Side-chain changes in a nanobody designed against FAM136A

The target is protein FAM136A from Pentapetalae, and the sequence used may represent a single domain. The binding site is largely helical and mixes nonpolar side chains with polar ones.

Target sequence: MDYAAGAEERMVSERVQQRLHQVNIAAKEHLSPIQDHVNFTLQQAYFKCAHECFDRRRSQDEISNCVENCSVPVVRSQQMVENEMAKFQEKLNRSLMVCQDKYETAKQQNKPGALNDLESCVDQSTQDGIKMLPHLCQRLKAAFSISN

Starting nanobody (VHH) sequence: QVQLVESGGALVQPGGSLRLSCAASGFTSSIKAMRWYRQAPGKEREWVAAILKLGNVKTYEDSVKGRFTISRDDARNTVYLQMNSLKPEDTAVYYCAAGKGPNGVLFHNESDADHWGQGTQVTVSS

Predicted structure:
Amino acid sequence: MDYAAGAEERMVSERVQQRLHQVNIAAKEHLSPIQDHVNFTLQQAYFKCAHECFDRRRSQDEISNCVENCSVPVVRSQQMVENEMAKFQEKLNRSLMVCQDKYETAKQQNKPGALNDLESCVDQSTQDGIKMLPHLCQRLKAAFSISN
Amino acid sequence: QVQLVESGGALVQPGGSLRLSCAASGFTSSIKAMRWYRQAPGKEREWVAAILKLGNVKTYEDSVKGRFTISRDDARNTVYLQMNSLKPEDTAVYYCAAGKGPNGVLFHNESDADHWGQGTQVTVSS
């Protein structure tokens, strides 16, 4: 059972898809230097710290514990990035859910312009999300310099 | 509760076509996005396609664009994946999943899915 959207609905669907794609691109671009810092700078610091754990005067258990402690900044930083992205995605999801709920109500009431209102709502939600990405990255940068 | 049941998997020759179905039951009004994933033997599960209630948006993984079409029948609470021009690398168990919210296309990871089907086997063999 195949359903085809009308021409107007298909055009709006394509523009909505493009807006969501733009959010994805913006998120990846803003996070790229953060992810690079974690994957290179913090990881390098971890291996330097771990290298210093090897001391003939230490037991194997002491060396293992020392190495594990060296990893805490990398692991914590990865968790922080994941947590901030999860908060961002949840907030955007809630905003877009409101757009969909308004559209469904308008469509049930046969209101004219329901598709245009949906598109405007999505545009606003995605632009607001994109505007928050620099602030998200600033919080992560602040947190990472604290962990230094 | 939402339950998802996939069907339509089969053995086909390269170049063939199949249509997979994903029937949803339970609190289906809570479903804002439906997705197809696939898992080849020995490989990680990967995203294939998604359809959102938000604007009826449809998105596809690059390797299936132009060959696969996702669609929705709201009256039957069923999502379809029409697969054309099948290749041996399409061989996998195909899963449908229901998404938490309308932006599931942003981050195509499995943690966004609330409910999963049991899967249906597609085998493309020369």

All structures and binding changes are computed predictions of each mutant's interface, not measurements. Numbering runs sequentially along each chain and follows no antibody scheme. Each mutant is made from, and compared with, the best design so far, called the template.

Relative to the starting template, L54F with F107K is predicted to disfavor complex formation. In the template, Leu54 of CDR2 lies against target Val16, Leu96, Gln100 and Val122, while Phe107 of CDR3 meets target Met85, Phe88 and Gln89. The mutant cannot be placed reliably. Crowding by the new ring or a charge beside nonpolar residues could be responsible.

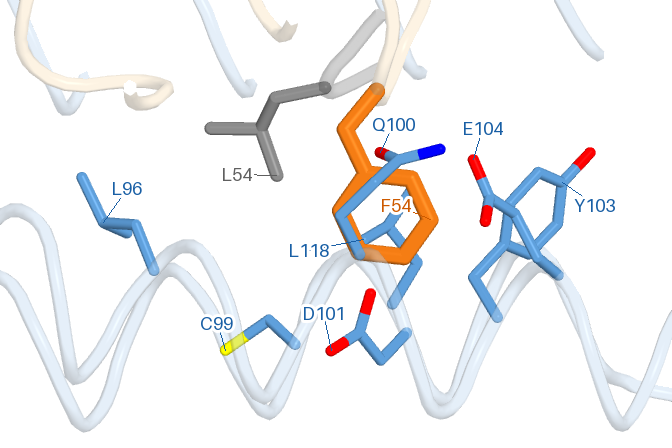
L54F is laid onto the template's pose near target Leu96, Gln100 and Leu118, with the old side chain gray, the new one orange and target residues blue. Here and below, any dashes link polar atoms that lie close in one sampled model; only those that persist from model to model count as bonds in the text.

Following G101H and N103S, the modelled complex is about equally stable, and the template is kept. Binder His101 rests on target Asn93 and Met97, which glycine only grazes. Binder Ser103 gives up packing against target Gln89 and Asn93 but adds hydrogen bonding to Asn93, and binder Leu106 loses target Val23. These gains and losses may cancel.

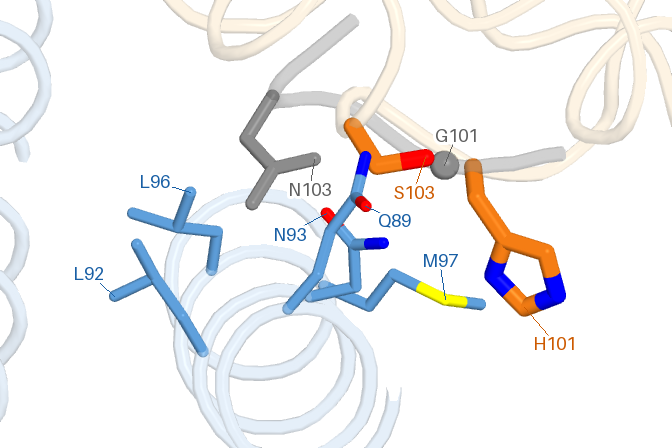
G101H and N103S are shown with target Gln89, Asn93 and Met97.

Carrying N56Q and F107Q, the nanobody is expected to bind more weakly than the template. Binder Asn56 originally forms a backbone hydrogen bond with target Ser13, and the mutant's contacts are uncertain. A polar amide may be a poor substitute for the ring beside target Met85 and Phe88, although the changes are not separated.

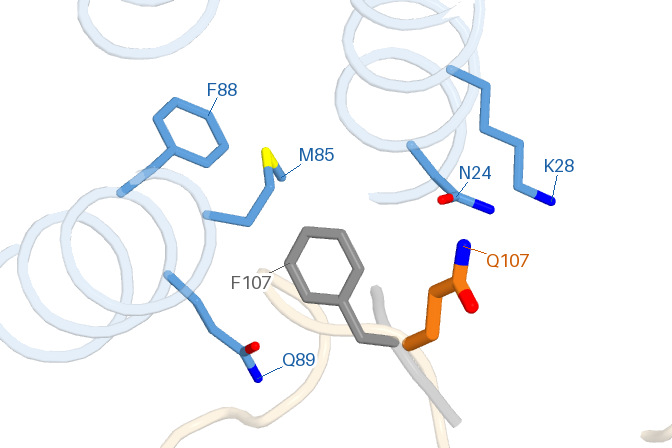
F107Q is laid onto the template's pose near target Met85, Phe88 and Gln89.

Per the model, binding after L54I and F107P falls below that of the template. No dependable arrangement replaces the old nonpolar contacts. Isoleucine branches closer to the backbone than leucine, and proline restricts the loop, so either could disturb the fit.

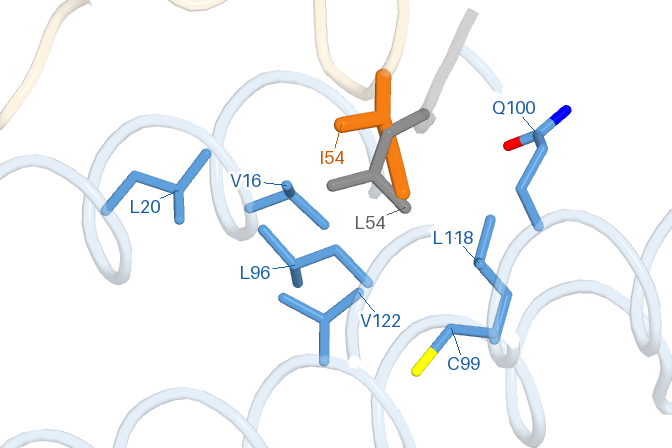
L54I is shown with target Val16, Leu20, Leu96 and Val122.

Relative to the template, L54N with G101Y is predicted to disfavor complex formation. The mutant's position is unresolved. Asparagine brings an amide to the mostly nonpolar patch around target Val16 and Leu96, while tyrosine adds bulk near target Asn93 and Met97. Either may carry the cost.

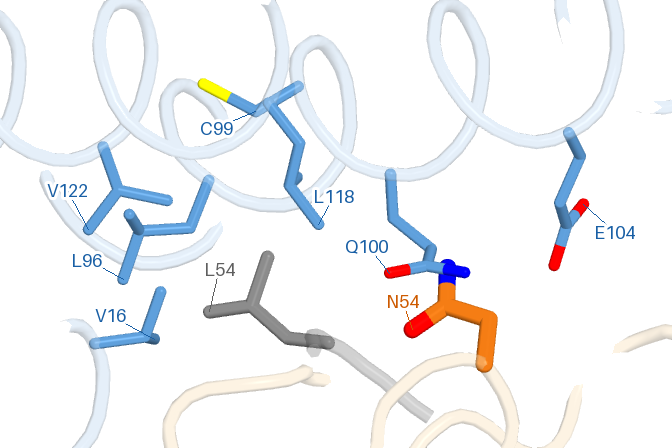
L54N is laid onto the template's pose near target Val16, Leu96 and Val122.

Following G104A and L106Y, the modelled complex is more stable, and this mutant becomes the template. Binder Ala104 lightly brushes target Leu20, Asn24, Gln89 and Leu92, where glycine has no steady contact. Binder Leu106 packs against target Leu20, Val23 and Leu92, whereas its tyrosine replacement only skims Asn24. The nanobody also shifts, so its Asn103 stops packing against target Asn93 and its Phe107 leaves target Phe88. These contacts do not readily explain the gain.

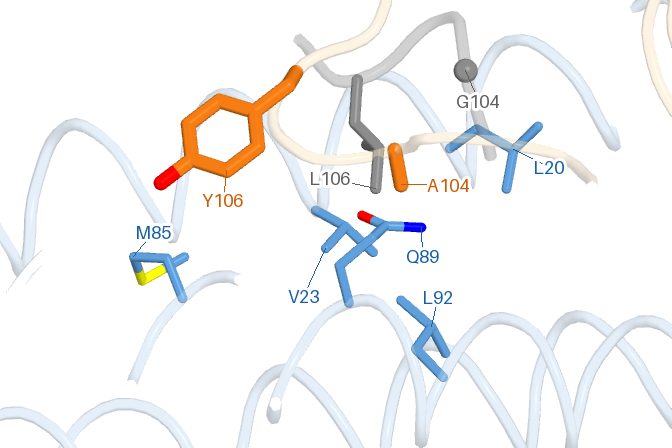
G104A and L106Y are shown near target Leu20, Val23, Met85 and Leu92, with the old binder laid onto the new pose.

Carrying N103Q, the nanobody is expected to bind far more weakly than the new template. Binder Asn103 sits against target Gln89, and the mutant has no reliable placement. Glutamine keeps the amide and adds only a methylene, which suggests that side-chain length matters here.

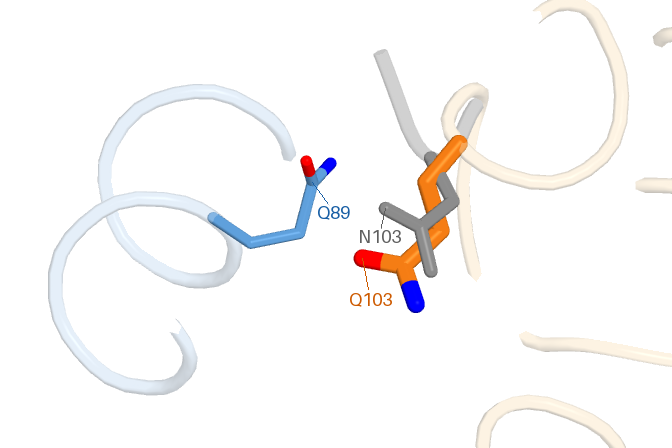
N103Q is laid onto the template's pose beside target Gln89.

Computed binding after V57T drops far below that of the template. Binder Val57 contacts target Ser13, Val16 and Gln17, but the mutant's contacts cannot be assigned. Threonine has nearly the same shape, so the likely problem is a hydroxyl where a methyl group used to pack.

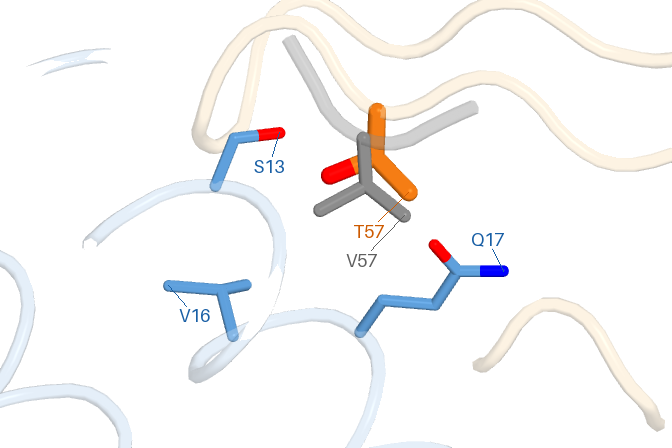
V57T is shown with target Ser13, Val16 and Gln17.

Relative to the template, G55N with N103Y is predicted to strongly disfavor complex formation. Binder Gly55 makes backbone hydrogen bonds with target Ser13 and Gln100, and binder Asn103 meets target Gln89. The mutant yields no trustworthy structure. Both changes add bulk, and either could crowd a close approach.

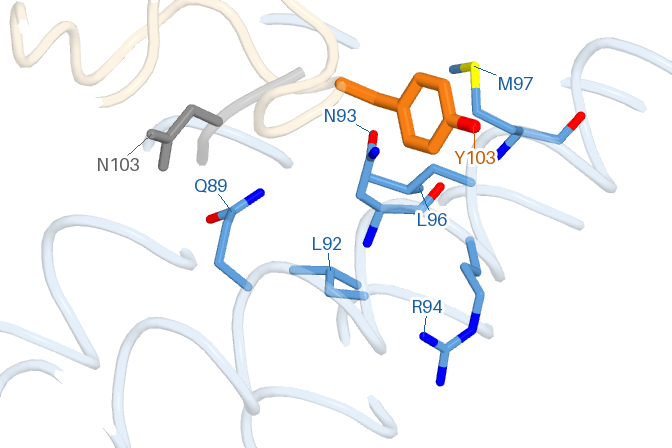
N103Y is laid onto the template's pose near target Gln89, Leu92 and Asn93.

Following G55A, the modelled complex is far more stable, and the change is carried forward. Binder Ala55 keeps the backbone hydrogen bonds with target Ser13 and Gln100 and adds packing against Val16. Its methyl group probably fills a small gap and may also steady the loop.

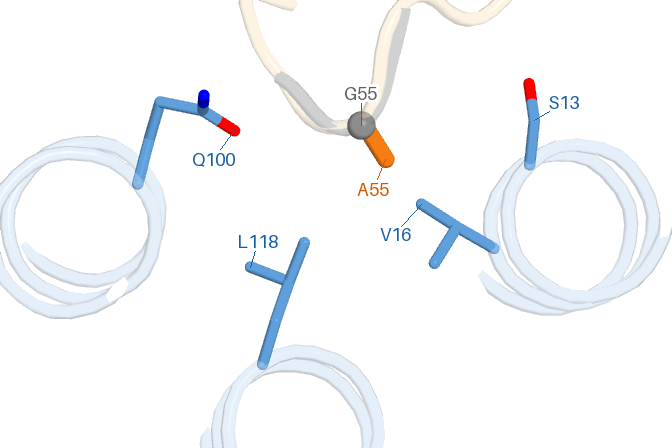
G55A is shown with target Ser13, Val16 and Gln100.

Carrying L54I and V57P, the nanobody is expected to bind far more weakly than this template. Binder Leu54 now lies against target Val16, Leu20 and Leu96, and binder Val57 against target Val16 and Gln17. The mutant cannot be positioned with confidence. Altered branching may spoil the packing, or proline may distort CDR2.

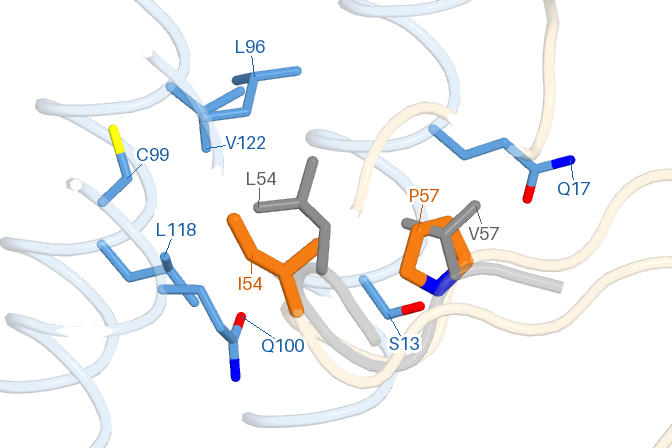
L54I and V57P are shown with target Ser13, Gln17, Leu96 and Val122.

Per the model, binding after K32L and V57H moves sharply downward. In the template, Lys32 of CDR1 rests on target Met97, and the mutant's contacts are unknown. Histidine may be too large or polar beside target Val16, consistent with V57T, but a cost from K32L cannot be excluded.

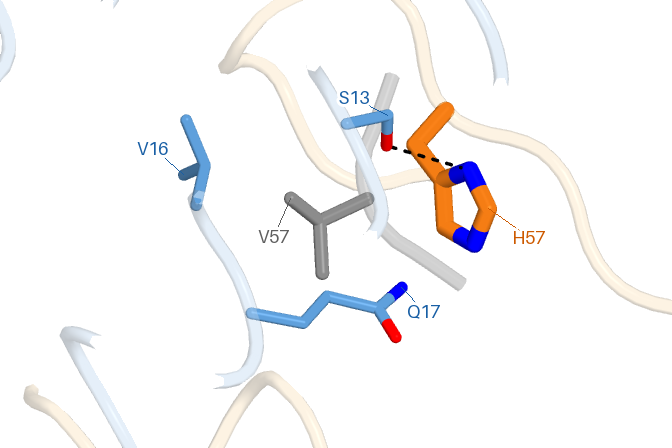
V57H is shown with target Ser13, Val16 and Gln17.

Relative to the template, Y106N with F107P is predicted to favor complex formation, and both changes are kept. Beforehand, binder Tyr106 lies on target Met85 and binder Phe107 on target Leu20. Afterward, Asn106 makes a backbone hydrogen bond with target Gln89, and Pro107 just reaches target Asn24. Binder Pro102 trades target Met97 for Leu20, while binder Leu54 and Val57 gain target Val122 and Ser13, respectively. A reshaped CDR3 may seat the nanobody better. F107P also occurs in an earlier unfavorable mutant, so either its effect depends on context or the accompanying changes dominate.

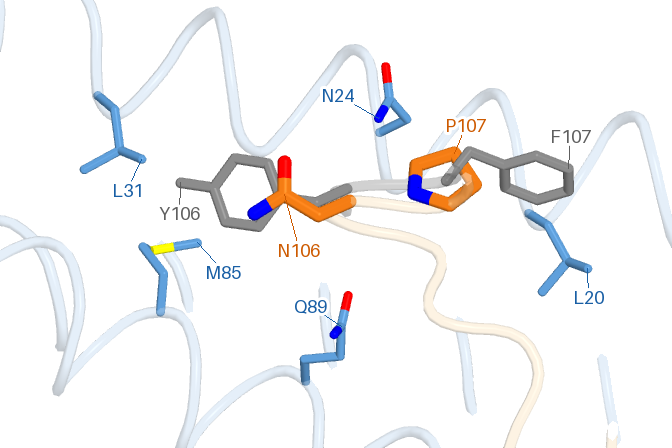
Y106N and F107P are shown with target Leu20, Asn24, Met85 and Gln89.

Following A55G and A104G, the modelled complex is far less stable. In the template, Ala55 touches target Val16, while Ala104 packs against target Leu20 and Val23 and has a backbone hydrogen bond with Asn24. The mutant has no well-defined placement. Lost methyl contacts and looser loops are plausible causes, though only position 55 has been tested alone.

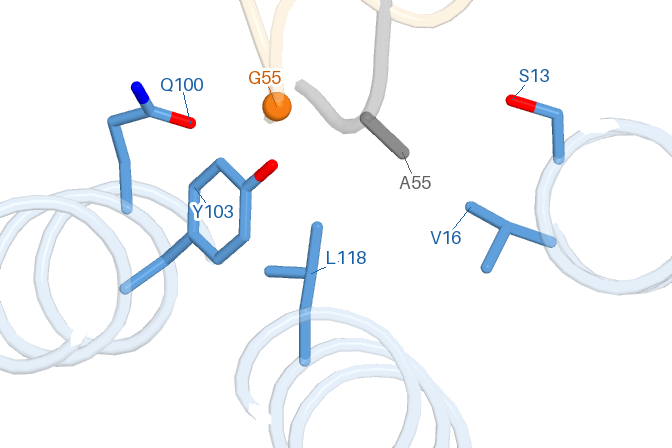
A55G is shown with target Ser13, Val16 and Gln100.

Carrying K32R and N103S, the nanobody is expected to bind more weakly than the template. Binder Arg32 retains lysine's contact with target Met97. Binder Asn103 packs against target Gln89 and hydrogen-bonds with Asn93, whereas serine bonds only with Gln89. Binder Leu54 exchanges target Val122 for Met97, and binder Lys53 and Val57 lose target Met97 and Ser13, respectively. The lost bonds may explain the decline, but neither change is isolated.

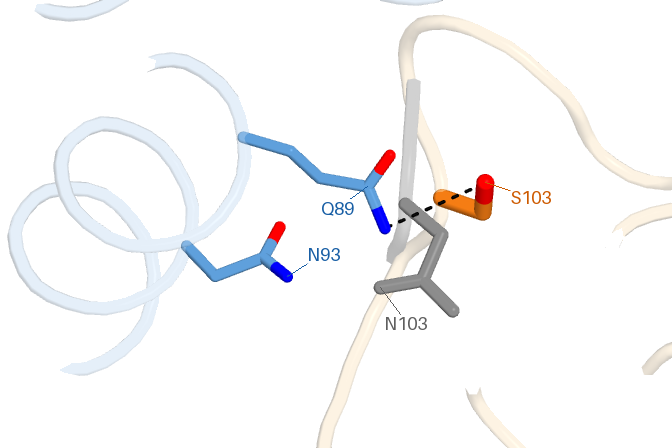
N103S is shown with target Gln89 and Asn93.

The best design overall carries G55A, G104A, L106N and F107P. Its interface is modelled with confidence, and its predicted binding is far better than that of the starting nanobody.

Final sequence: QVQLVESGGALVQPGGSLRLSCAASGFTSSIKAMRWYRQAPGKEREWVAAILKLANVKTYEDSVKGRFTISRDDARNTVYLQMNSLKPEDTAVYYCAAGKGPNAVNPHNESDADHWGQGTQVTVSS

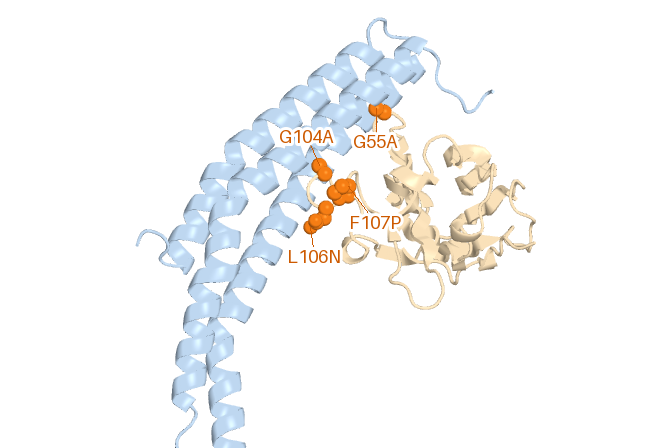
The final complex shows the target in pale blue, the binder in pale orange and side chains that differ from the start as orange spheres.

The predictions favor a binder that combines compact nonpolar side chains with backbone hydrogen bonds. In CDR2, they favor Leu54 against target Val16, Leu20, Leu96 and Val122, with Ala55 and Val57 beside target Ser13 and Val16. In CDR3, Pro102 and Ala104 cover target Leu20, and the untested Val105 lies against target Ala27, Met85 and Phe88. Binder Asn103, Asn106 and Asp112 supply hydrogen bonds in the polar patch formed by target Gln89 and Asn93.

Single changes give the firmest support to alanine at binder position 55, nonpolar valine at 57 and the short amide of asparagine at 103. The predictions argue against glycine at 55, a polar residue at 57 and a longer side chain at 103. Paired changes also suggest avoiding replacement of binder Leu54 or a return to glycine at 104, while the final arrangement needs no aromatic ring at 106 or 107.